The target is a TetR/AcrR family transcriptional regulator from Pseudomonadota.

Target sequence: MPPVGRPRSFDRDAALLAAMNMFWALGYEGTSLTDLTQAMNINRPSLYAAFGSKEKLFAEALALYEDIEGGVITRLLDDAQTARAGIEATLRHNARVYVEEGRPRGCMIVLSHLVGTPESTEIRPLLVARREAGEAELGDRIERGKTNGDVPADADSKGLAAFYTTILQGMSIKARDGATESELDEIVTVAMSAWPEKLDPESVGEQANETFGTGRTW

Starting minibinder: MSKKEKVKEAHSKFIDRYIDFNDKYLEKLEDNENISDELKKEIFESFDKKPDKAFEKIEEDVEAFEEELEEVFEKYEKLIEEVLEEA

A model of the two together, with the target as the first chain:
């Protein structure tokens, strides 16, 4: 007869933020319900009543993570005068935010779930879809650069998008392993040497100090 | 009753059932000083994974969801009763 264990009133937004940070830091499989209820300051019945399940809570946490990003990548890509500048700005932005103090290191979309269990078969598709959407966004921007004339018409937009996405994902792992912003920036500098260059015949002599690994001309 | 309404009702029943299980079993297990923290953790972690697996089925077959979870509740209630009696 005692009224125990029933869902209680709580700050749902604060609880969701706490859950997001737990999943981001420990991963989906590494975050227990005990961890979540303690971090969210609610009990298990309240978690289920408010969010439905651990899987649905994770999906909401991912959405919150994306809202916090606030469309910065889209703006960096769209505001840049060239696709090259947009891609580089994106990589350097992420080099900074992946190691930002007061937050888990690296990207939640990359790091929160790579290997699943039979109990969590629906989590991996959520993350794969978001990773693919991000890659497609890079590819679309590079393709628009062809139309705008700053990207060679024969450049492999899908290959470049896949390459830079791979760099971003690797940077997340290195950030989690303790890499500094400076070390990530050095990776970005090397990665940008793979960018197809549009060579101006009159500027050939000045490129001696800019070593282009591909040697491509437009 | 629509399928969507059956799912919502089944979820609500799960919440009530969970509260009863928590109050009668999980809290007693947690509060018992004669049971090792390692055993408590093992039981909690084993149980916590069961609802996740069952929830994958709730949209497709509410009756199977309810039957699976009730079997899980009964299994863990019996296990915890035995552990508490031996403590």
């Amino acid at each position: 007869m005692p009224p125990v264990g029933r869902p209680r009133s709580f700050d749902r937004d604060a609880a969701l933020l706490a859950a997001m940070n737990m999943f981001w830091a420990l991963g989906y499989e590494g975050t227990s319900l005990t961890d979540l209820t303690q971090a969210m300051n609610i009990n298990r019945p309240s978690l289920y009543a408010a969010f439905g399940s651990k899987e649905k809570l994770f999906a909401e946490a991912l959405a919150l993570y994306e809202d916090i990003e606030g469309g910065v990548i889209t703006r960096l890509l769209d505001d840049a005068q060239t696709a090259r500048a947009g891609i580089e700005a994106t990589l350097r932005h992420n080099a900074r935010v992946y190691v930002e103090e007061g937050r888990p290191r690296g990207c939640m979309i990359v790091l929160s779930h790579l290997v699943g269990t039979p109990e969590s078969t629906e989590i991996r598709p959520l993350l794969v879809a978001r990773r693919e959407a991000g890659e497609a966004e890079l590819g679309d921007r590079i393709e628009r650069g062809k139309t705008n004339g700053d990207v060679p018409a024969d450049a492999d937009s899908k290959g470049l998008a896949a390459f830079y996405t791979t760099i971003l994902q690797g940077m997340s792992i290195k950030a989690r392993d303790g890499a500094t912003e400076s070390e990530l920036d050095e990776i970005v500098t090397v990665a940008m040497s793979a960018w197809p260059e549009k060579l101006d015949p009159e500027s050939v002599g000045e490129q001696a100090n800019e070593t282009f690994g591909t040697g491509r001309t437009w | 009753m629509s399928k969507k309404e059956k799912v919502k009702e089944a979820h609500s029943k799960f919440i009530d059932r969970y509260i009863d299980f928590n109050d009668k079993y999980l809290e007693k297990l947690e509060d018992n000083e004669n049971i090792s923290d390692e055993l408590k953790k093992e039981i909690f972690e084993s149980f916590d994974k069961k609802p996740d697996k069952a929830f994958e089925k709730i949209e497709e077959d509410v009756e199977a969801f309810e039957e699976e979870l009730e079997e899980v509740f009964e299994k863990y209630e019996k296990l915890i009763e035995e552990v508490l009696e031996e403590a």

All structures and binding effects here are computed rather than measured, so they may be mistaken.

## Step 1: I15->V

Binder I15 sits in helix 1, against target Y48. Going by the prediction, I15->V probably improves binding a great deal. V15 keeps that contact and adds target A49. Elsewhere, binder N22 meets target P45 and binder F44 meets target R44, while binder D52 leaves target K54. Valine is one carbon smaller, which may let the helix settle closer. This variant becomes the incumbent, the best design so far and the base for further substitutions.

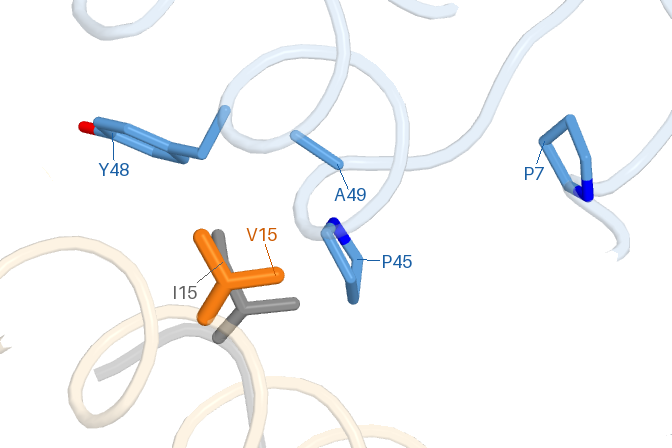
I15->V by target P7, P45, Y48 and A49, with the old side chain gray, the new one orange and target residues blue. Each close-up shows one of several predicted models, with close polar atoms joined by dashes; the text goes by what most predictions agree on, which may be fewer bonds.

## Step 2: Y18->R/L26->F

In helix 1, binder Y18 rests on target R44, P45 and Y48, while binder L26 only grazes that arginine. It would seem that Y18->R/L26->F leaves predicted affinity far lower. No reliable binding mode emerges, and the incumbent stays. An arginine beside target R44 could be repelled, though this pair cannot separate that effect from the phenylalanine's.

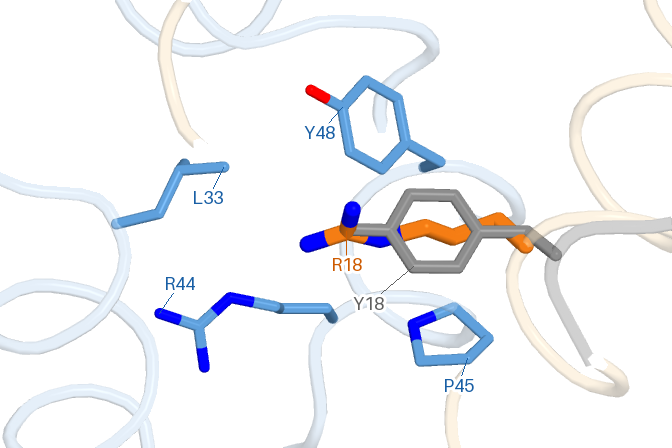
Y18->R overlaid on the earlier pose, with target L33, R44, P45 and Y48.

## Step 3: F55->L/E56->P

Binder F55, in helix 2, lies against target Y48, and the loop residue after it, E56, brushes target P118 and T121. If F55->L/E56->P is made, the binder is expected to bind better. L55 touches target Y48 and S53, P56 rests on target E55, and binder D52 regains target K54. Leucine may fit more easily, while proline may stiffen the loop and removes a negative charge near an acidic patch. Either could be responsible, and both join the incumbent.

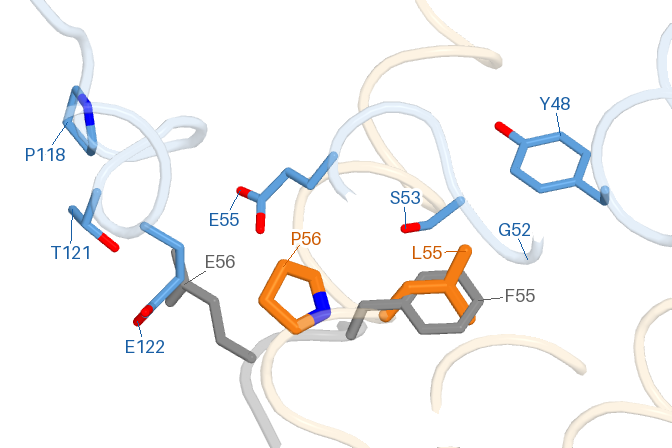
F55->L/E56->P with target Y48, G52, S53, E55, P118, T121 and E122.

## Step 4: F14->M/D48->T/P56->H

Binder F14, in helix 1, contacts target Y48. Binder D48, in helix 2, touches target L33 and forms a salt bridge with target R44, and binder P56 meets target E55. In the F14->M/D48->T/P56->H variant, the modelled interaction is greatly weakened, and the binder cannot be placed with confidence. Losing an aromatic ring, a charge and a rigid loop residue together may be too much.

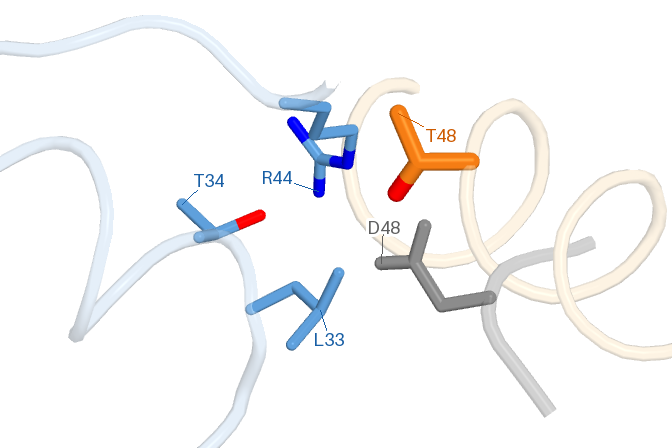
D48->T superimposed on the earlier pose, with target L33, T34 and R44.

## Step 5: N22->E

Binder N22, in helix 1, leans on target P45. Predicted binding after N22->E is much weaker. The glutamate finds no lasting partner, and the binder shifts on the target. A short, neutral amide plausibly suits this proline surface better than a longer, charged group that prefers water. The incumbent keeps N22.

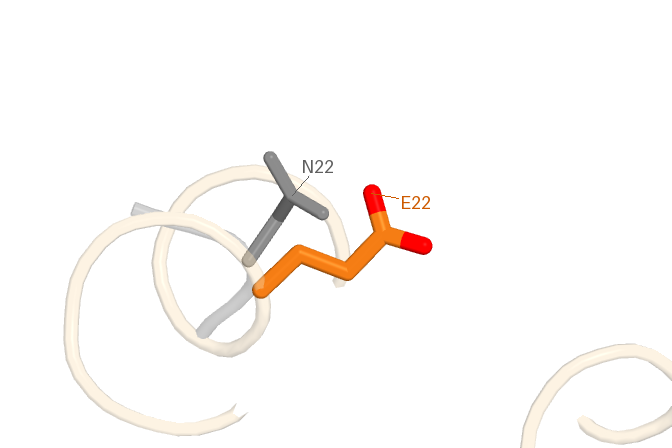
N22->E with the old binder laid onto the new pose and no target residue near enough to draw.

## Step 6: E27->F/D48->E/P56->Y

Binder E27, in helix 1, has no stable target contact. Binder D48 engages target L33 and R44, and binder P56 target E55. E27->F/D48->E/P56->Y probably impairs binding, as modelled, and is dropped.

F27 skims target V4, and E48 keeps the salt bridge while hydrogen bonding to target T34. Y56 hydrogen bonds to target Y28 and touches target E55, E119 and S120. Binder D52 also bonds to the backbone of target K54, and binder E59 pairs with target K56, but binder N22 loses target P45. With so much gained, the contacts do not readily explain the decline.

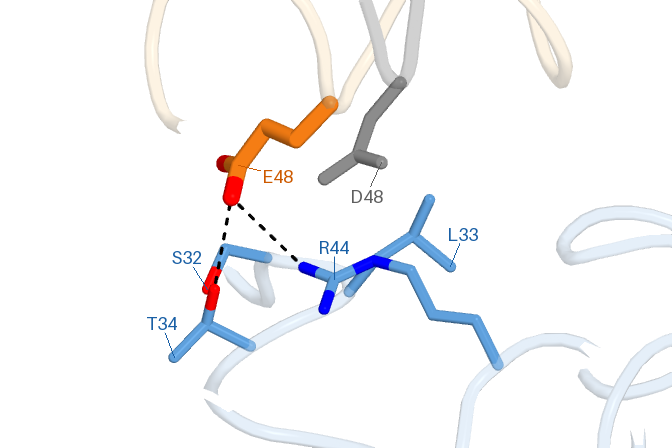
D48->E beside target S32, L33, T34 and R44.

## Step 7: D48->E/P51->I

In helix 2, binder D48 touches target L33 and pairs with target R44, while binder P51 hardly reaches target Y48. It would seem that D48->E/P51->I leaves computed affinity much lower. E48 contacts target L33 and hydrogen bonds to its backbone, but the salt bridge is gone. I51 settles on target Y48, binder E59 pairs with target K56, and binder N22 again loses target P45. The broken bridge may contribute, as may replacing a proline that shapes helix 2.

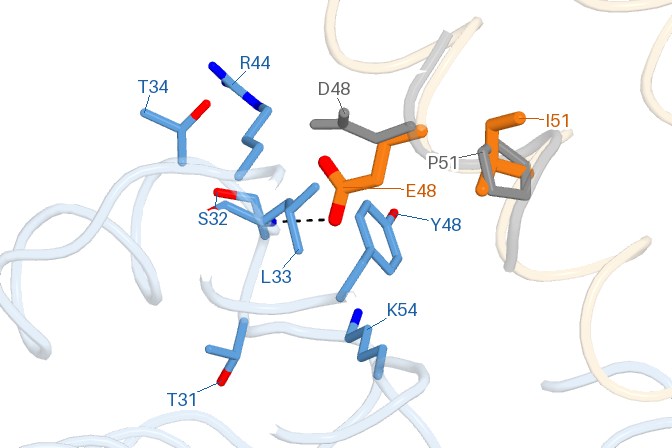
D48->E/P51->I with target T31, S32, L33, T34, R44, Y48 and K54.

## Step 8: Y18->R

Binder Y18, covering target R44, P45 and Y48, now changes alone. If Y18->R is made, the binder is predicted to bind far worse, with no dependable docking arrangement. Arginine is therefore enough to do the damage without L26->F. The likely reason is a positive charge placed next to target R44, where an uncharged side chain had been packing.

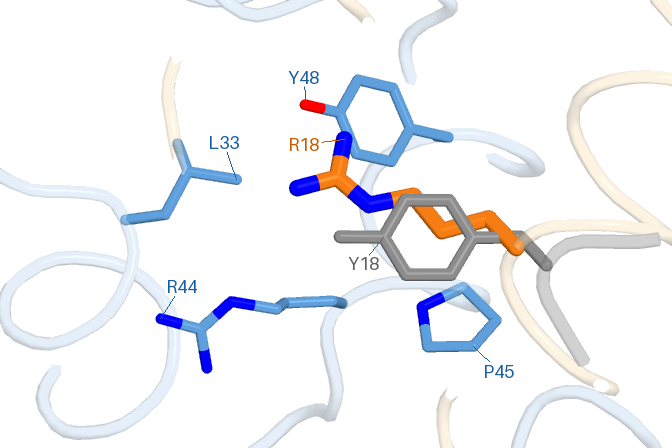
Y18->R placed on the earlier pose, among target L33, R44, P45 and Y48.

## Step 9: L26->I/D48->T

Binder L26 lies at the fringe of target R44, while binder D48 forms a salt bridge to it and touches target L33. In the L26->I/D48->T variant, the predicted interaction is weakened. T48 still touches target R44 but cannot pair with its charge. I26 meets target V4, binder E27 meets target G5, and binder D23 hydrogen bonds to the backbone of target R6. Binder D52 trades target K54 for L33, and binder N22 and F44 lose their contacts. The gains near the target's N-terminus apparently do not repay these losses.

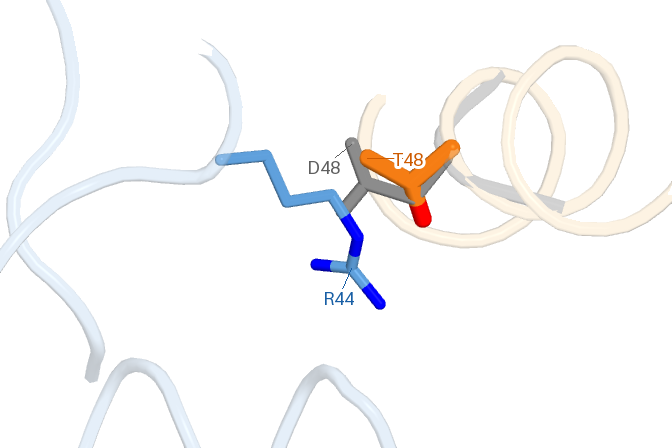
D48->T and target R44, with the old binder laid onto the new pose.

## Step 10: F14->W

Binder F14 sits against target Y48. Computed binding after F14->W is far weaker, and the binder's position becomes uncertain. Tryptophan is aromatic too, so the trouble is probably size or shape: its double ring may not fit where phenylalanine does.

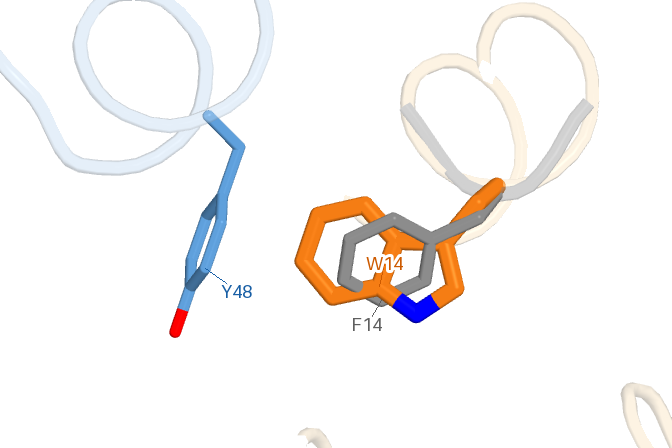
F14->W next to target Y48.

## Step 11: D23->N/P51->D/P56->N

Binder D23, in helix 1, grazes target G5, binder P51 grazes target Y48, and binder P56 rests on target E55. By prediction, D23->N/P51->D/P56->N probably impairs binding severely. N23 has no persistent contact, D51 hydrogen bonds to target Y48, and N56 bonds to target E55 and the backbone of target E119. Binder E59 pairs with target K56, while binder N22 and F44 come off target P45 and R44. The new polar bonds may not make up for lost packing and proline rigidity.

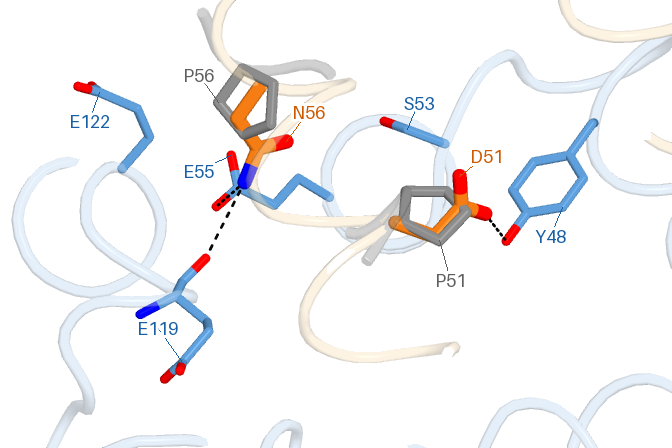
P51->D/P56->N with target Y48, S53, E55, E119 and E122.

## Step 12: I19->E/D23->E

Binder I19, in helix 1, lies across target R6, P7 and P45, and binder D23 just reaches target G5. It would seem that I19->E/D23->E leaves modelled affinity far lower. There is no trustworthy complex from which to read new contacts, so the cause could be either substitution or their combination.

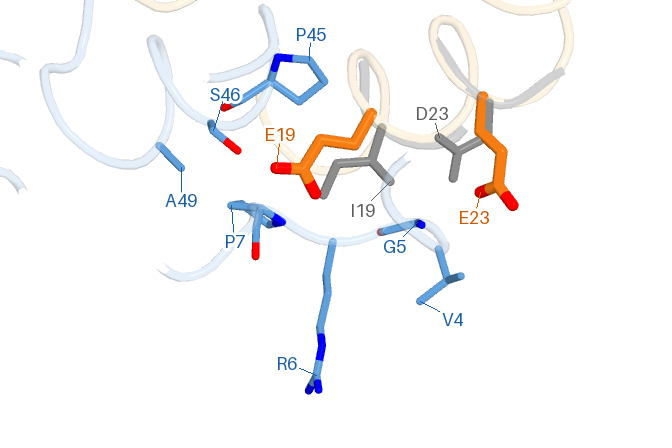
I19->E/D23->E overlaid on the earlier pose, with target V4, G5, R6, P7, P45, S46 and A49.

## Step 13: D23->T/D48->I

Binder D23 makes only glancing contact with target G5, whereas binder D48 holds target L33 and R44. If D23->T/D48->I is made, the binder is expected to bind much worse, and no convincing placement is found. Isoleucine cannot form the salt bridge, which is a plausible cause, although threonine may also unsettle helix 1.

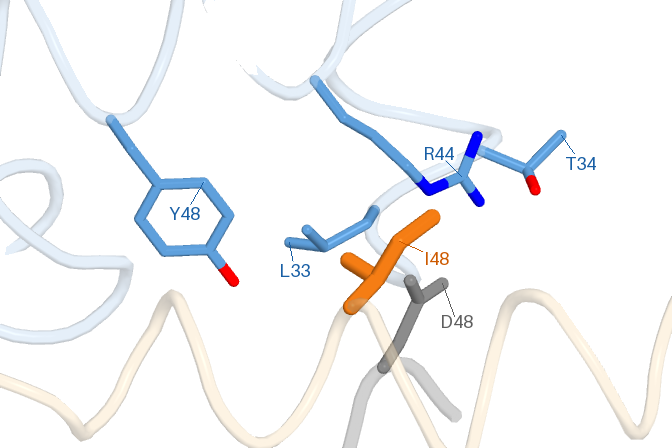
D48->I set on the earlier pose, with target L33, T34, R44 and Y48.

## Step 14: F14->I/D23->S/E27->Q

Along binder helix 1, F14 contacts target Y48, D23 brushes target G5, and E27 has no regular partner. In the F14->I/D23->S/E27->Q variant, the computed interaction is sharply weakened, leaving the binding geometry unresolved. Losing F14 is the natural suspect, since it alone makes substantial contact, but its effect is not isolated here.

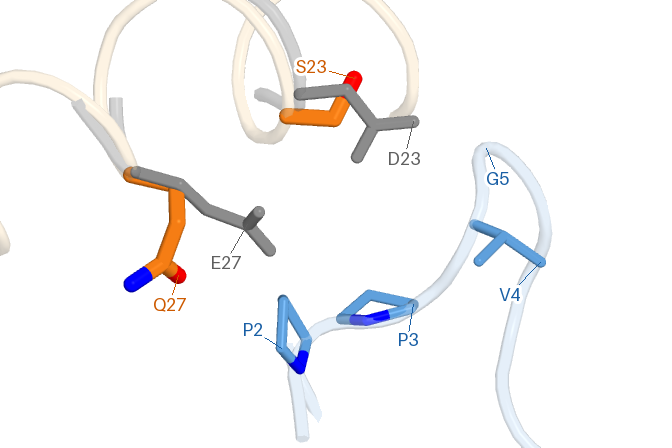
D23->S/E27->Q superimposed on the earlier pose, with target P2, P3, V4 and G5.

## Step 15: Y18->M/I19->E/E45->D

The incumbent is still the design from step 3. Its Y18 covers target R44, P45 and Y48, its I19 touches target R6, P7 and P45, and its E45, in helix 2, makes no consistent contact. Predicted binding after Y18->M/I19->E/E45->D is stronger, and all three substitutions enter the incumbent.

M18 keeps the tyrosine's partners, E19 retains only target P45, and D45 skims target S32 and T34. Binder F44 loses target R44. These contacts do not explain the gain, though flexible, uncharged methionine may mould well to the patch. I19->E also appears in step 12, so its company evidently matters.

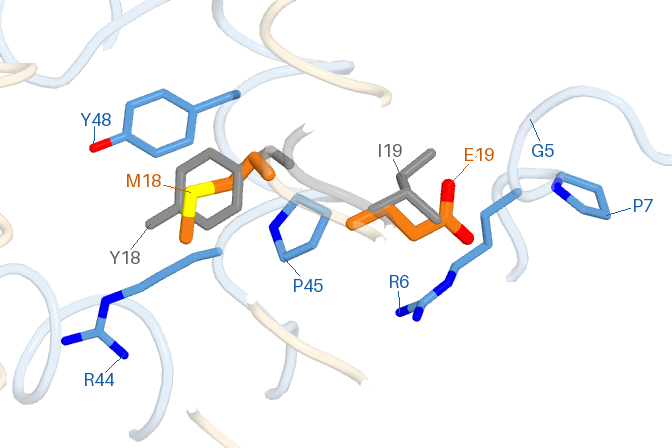
Y18->M/I19->E with target G5, R6, P7, R44, P45 and Y48.

## Step 16: F14->L

Binder F14 still presses against target Y48. F14->L probably impairs binding, according to the prediction, and is not kept. L14 has no sustained contact with the target, although binder P51 now leans on target Y48. Leucine seems to lack the reach of the phenyl ring, just as tryptophan seems too bulky.

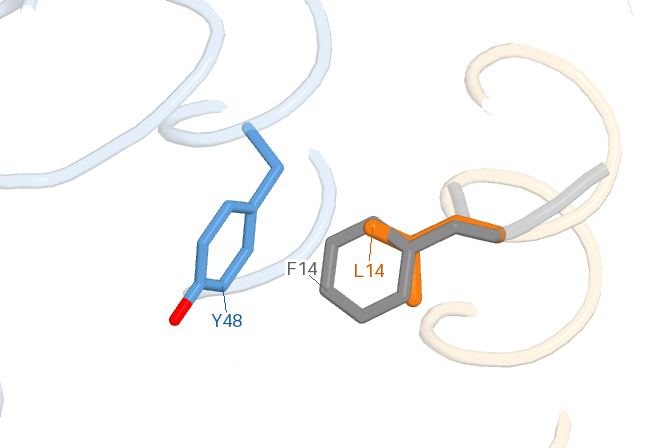
F14->L beside target Y48.

## Step 17: E19->V/L55->Y/P56->E

Binder E19 touches target P45, binder L55 target Y48 and S53, and binder P56 target E55. It would seem that E19->V/L55->Y/P56->E leaves predicted affinity much lower, so the incumbent stands.

V19 reaches target R6 and P45, but Y55 keeps only target S53, and E56 merely grazes target E119 and T121. Binder H11 moves its hydrogen bond from the backbone of target G52 to that of target Y48. Binder P51 gains target Y48, and binder K53 loses target E119. Extra bulk at binder position 55 and a negative charge near the target's glutamates could both contribute.

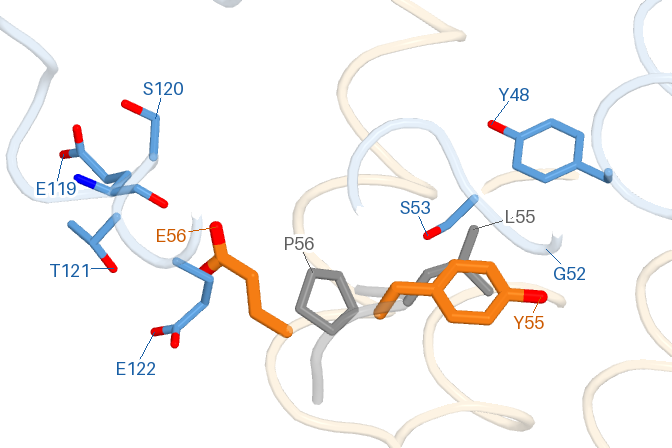
L55->Y/P56->E with target Y48, G52, S53, E119, S120, T121 and E122.

## What the target wants

The best design overall comes from step 15 and carries I15->V/Y18->M/I19->E/E45->D/F55->L/E56->P. It is predicted to bind far better than the starting design, with a confidently modelled interface.

Final sequence: MSKKEKVKEAHSKFVDRMEDFNDKYLEKLEDNENISDELKKEIFDSFDKKPDKALPKIEEDVEAFEEELEEVFEKYEKLIEEVLEEA

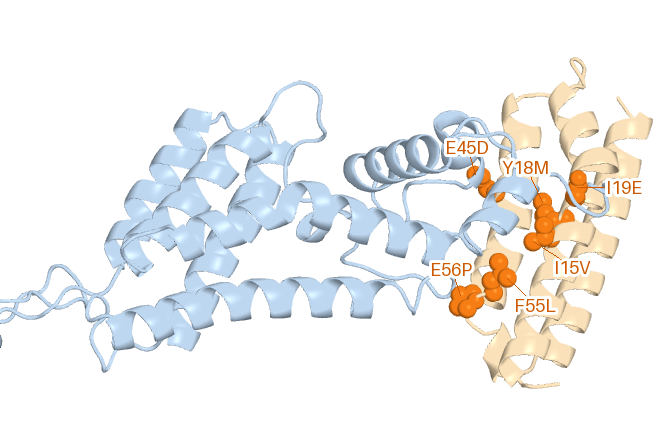
The final complex, with the target pale blue, the binder pale orange and side chains that differ from the start as orange spheres.

The predictions favor closely sized hydrophobic side chains around target Y48: phenylalanine at binder position 14, valine at 15, an uncharged residue such as methionine at 18, and leucine at 55. Of the retained substitutions, only I15->V shows its benefit in isolation. Around this core, they favor a short, neutral binder N22 on target P45, which binder E19 also touches, along with binder D48 paired with target R44 and binder P56 against target E55. Binder H11, D52 and K53 complete the interface at target G52, K54 and E119, but are never varied.

The predictions argue against arginine at binder position 18, glutamate at 22, and tryptophan or leucine at 14. Every variant replacing binder D23, D48, P51 or P56 also fares worse, though always alongside other substitutions. Extra hydrogen bonds at the rim appear to be a poor trade for the packing around target R44, P45 and Y48.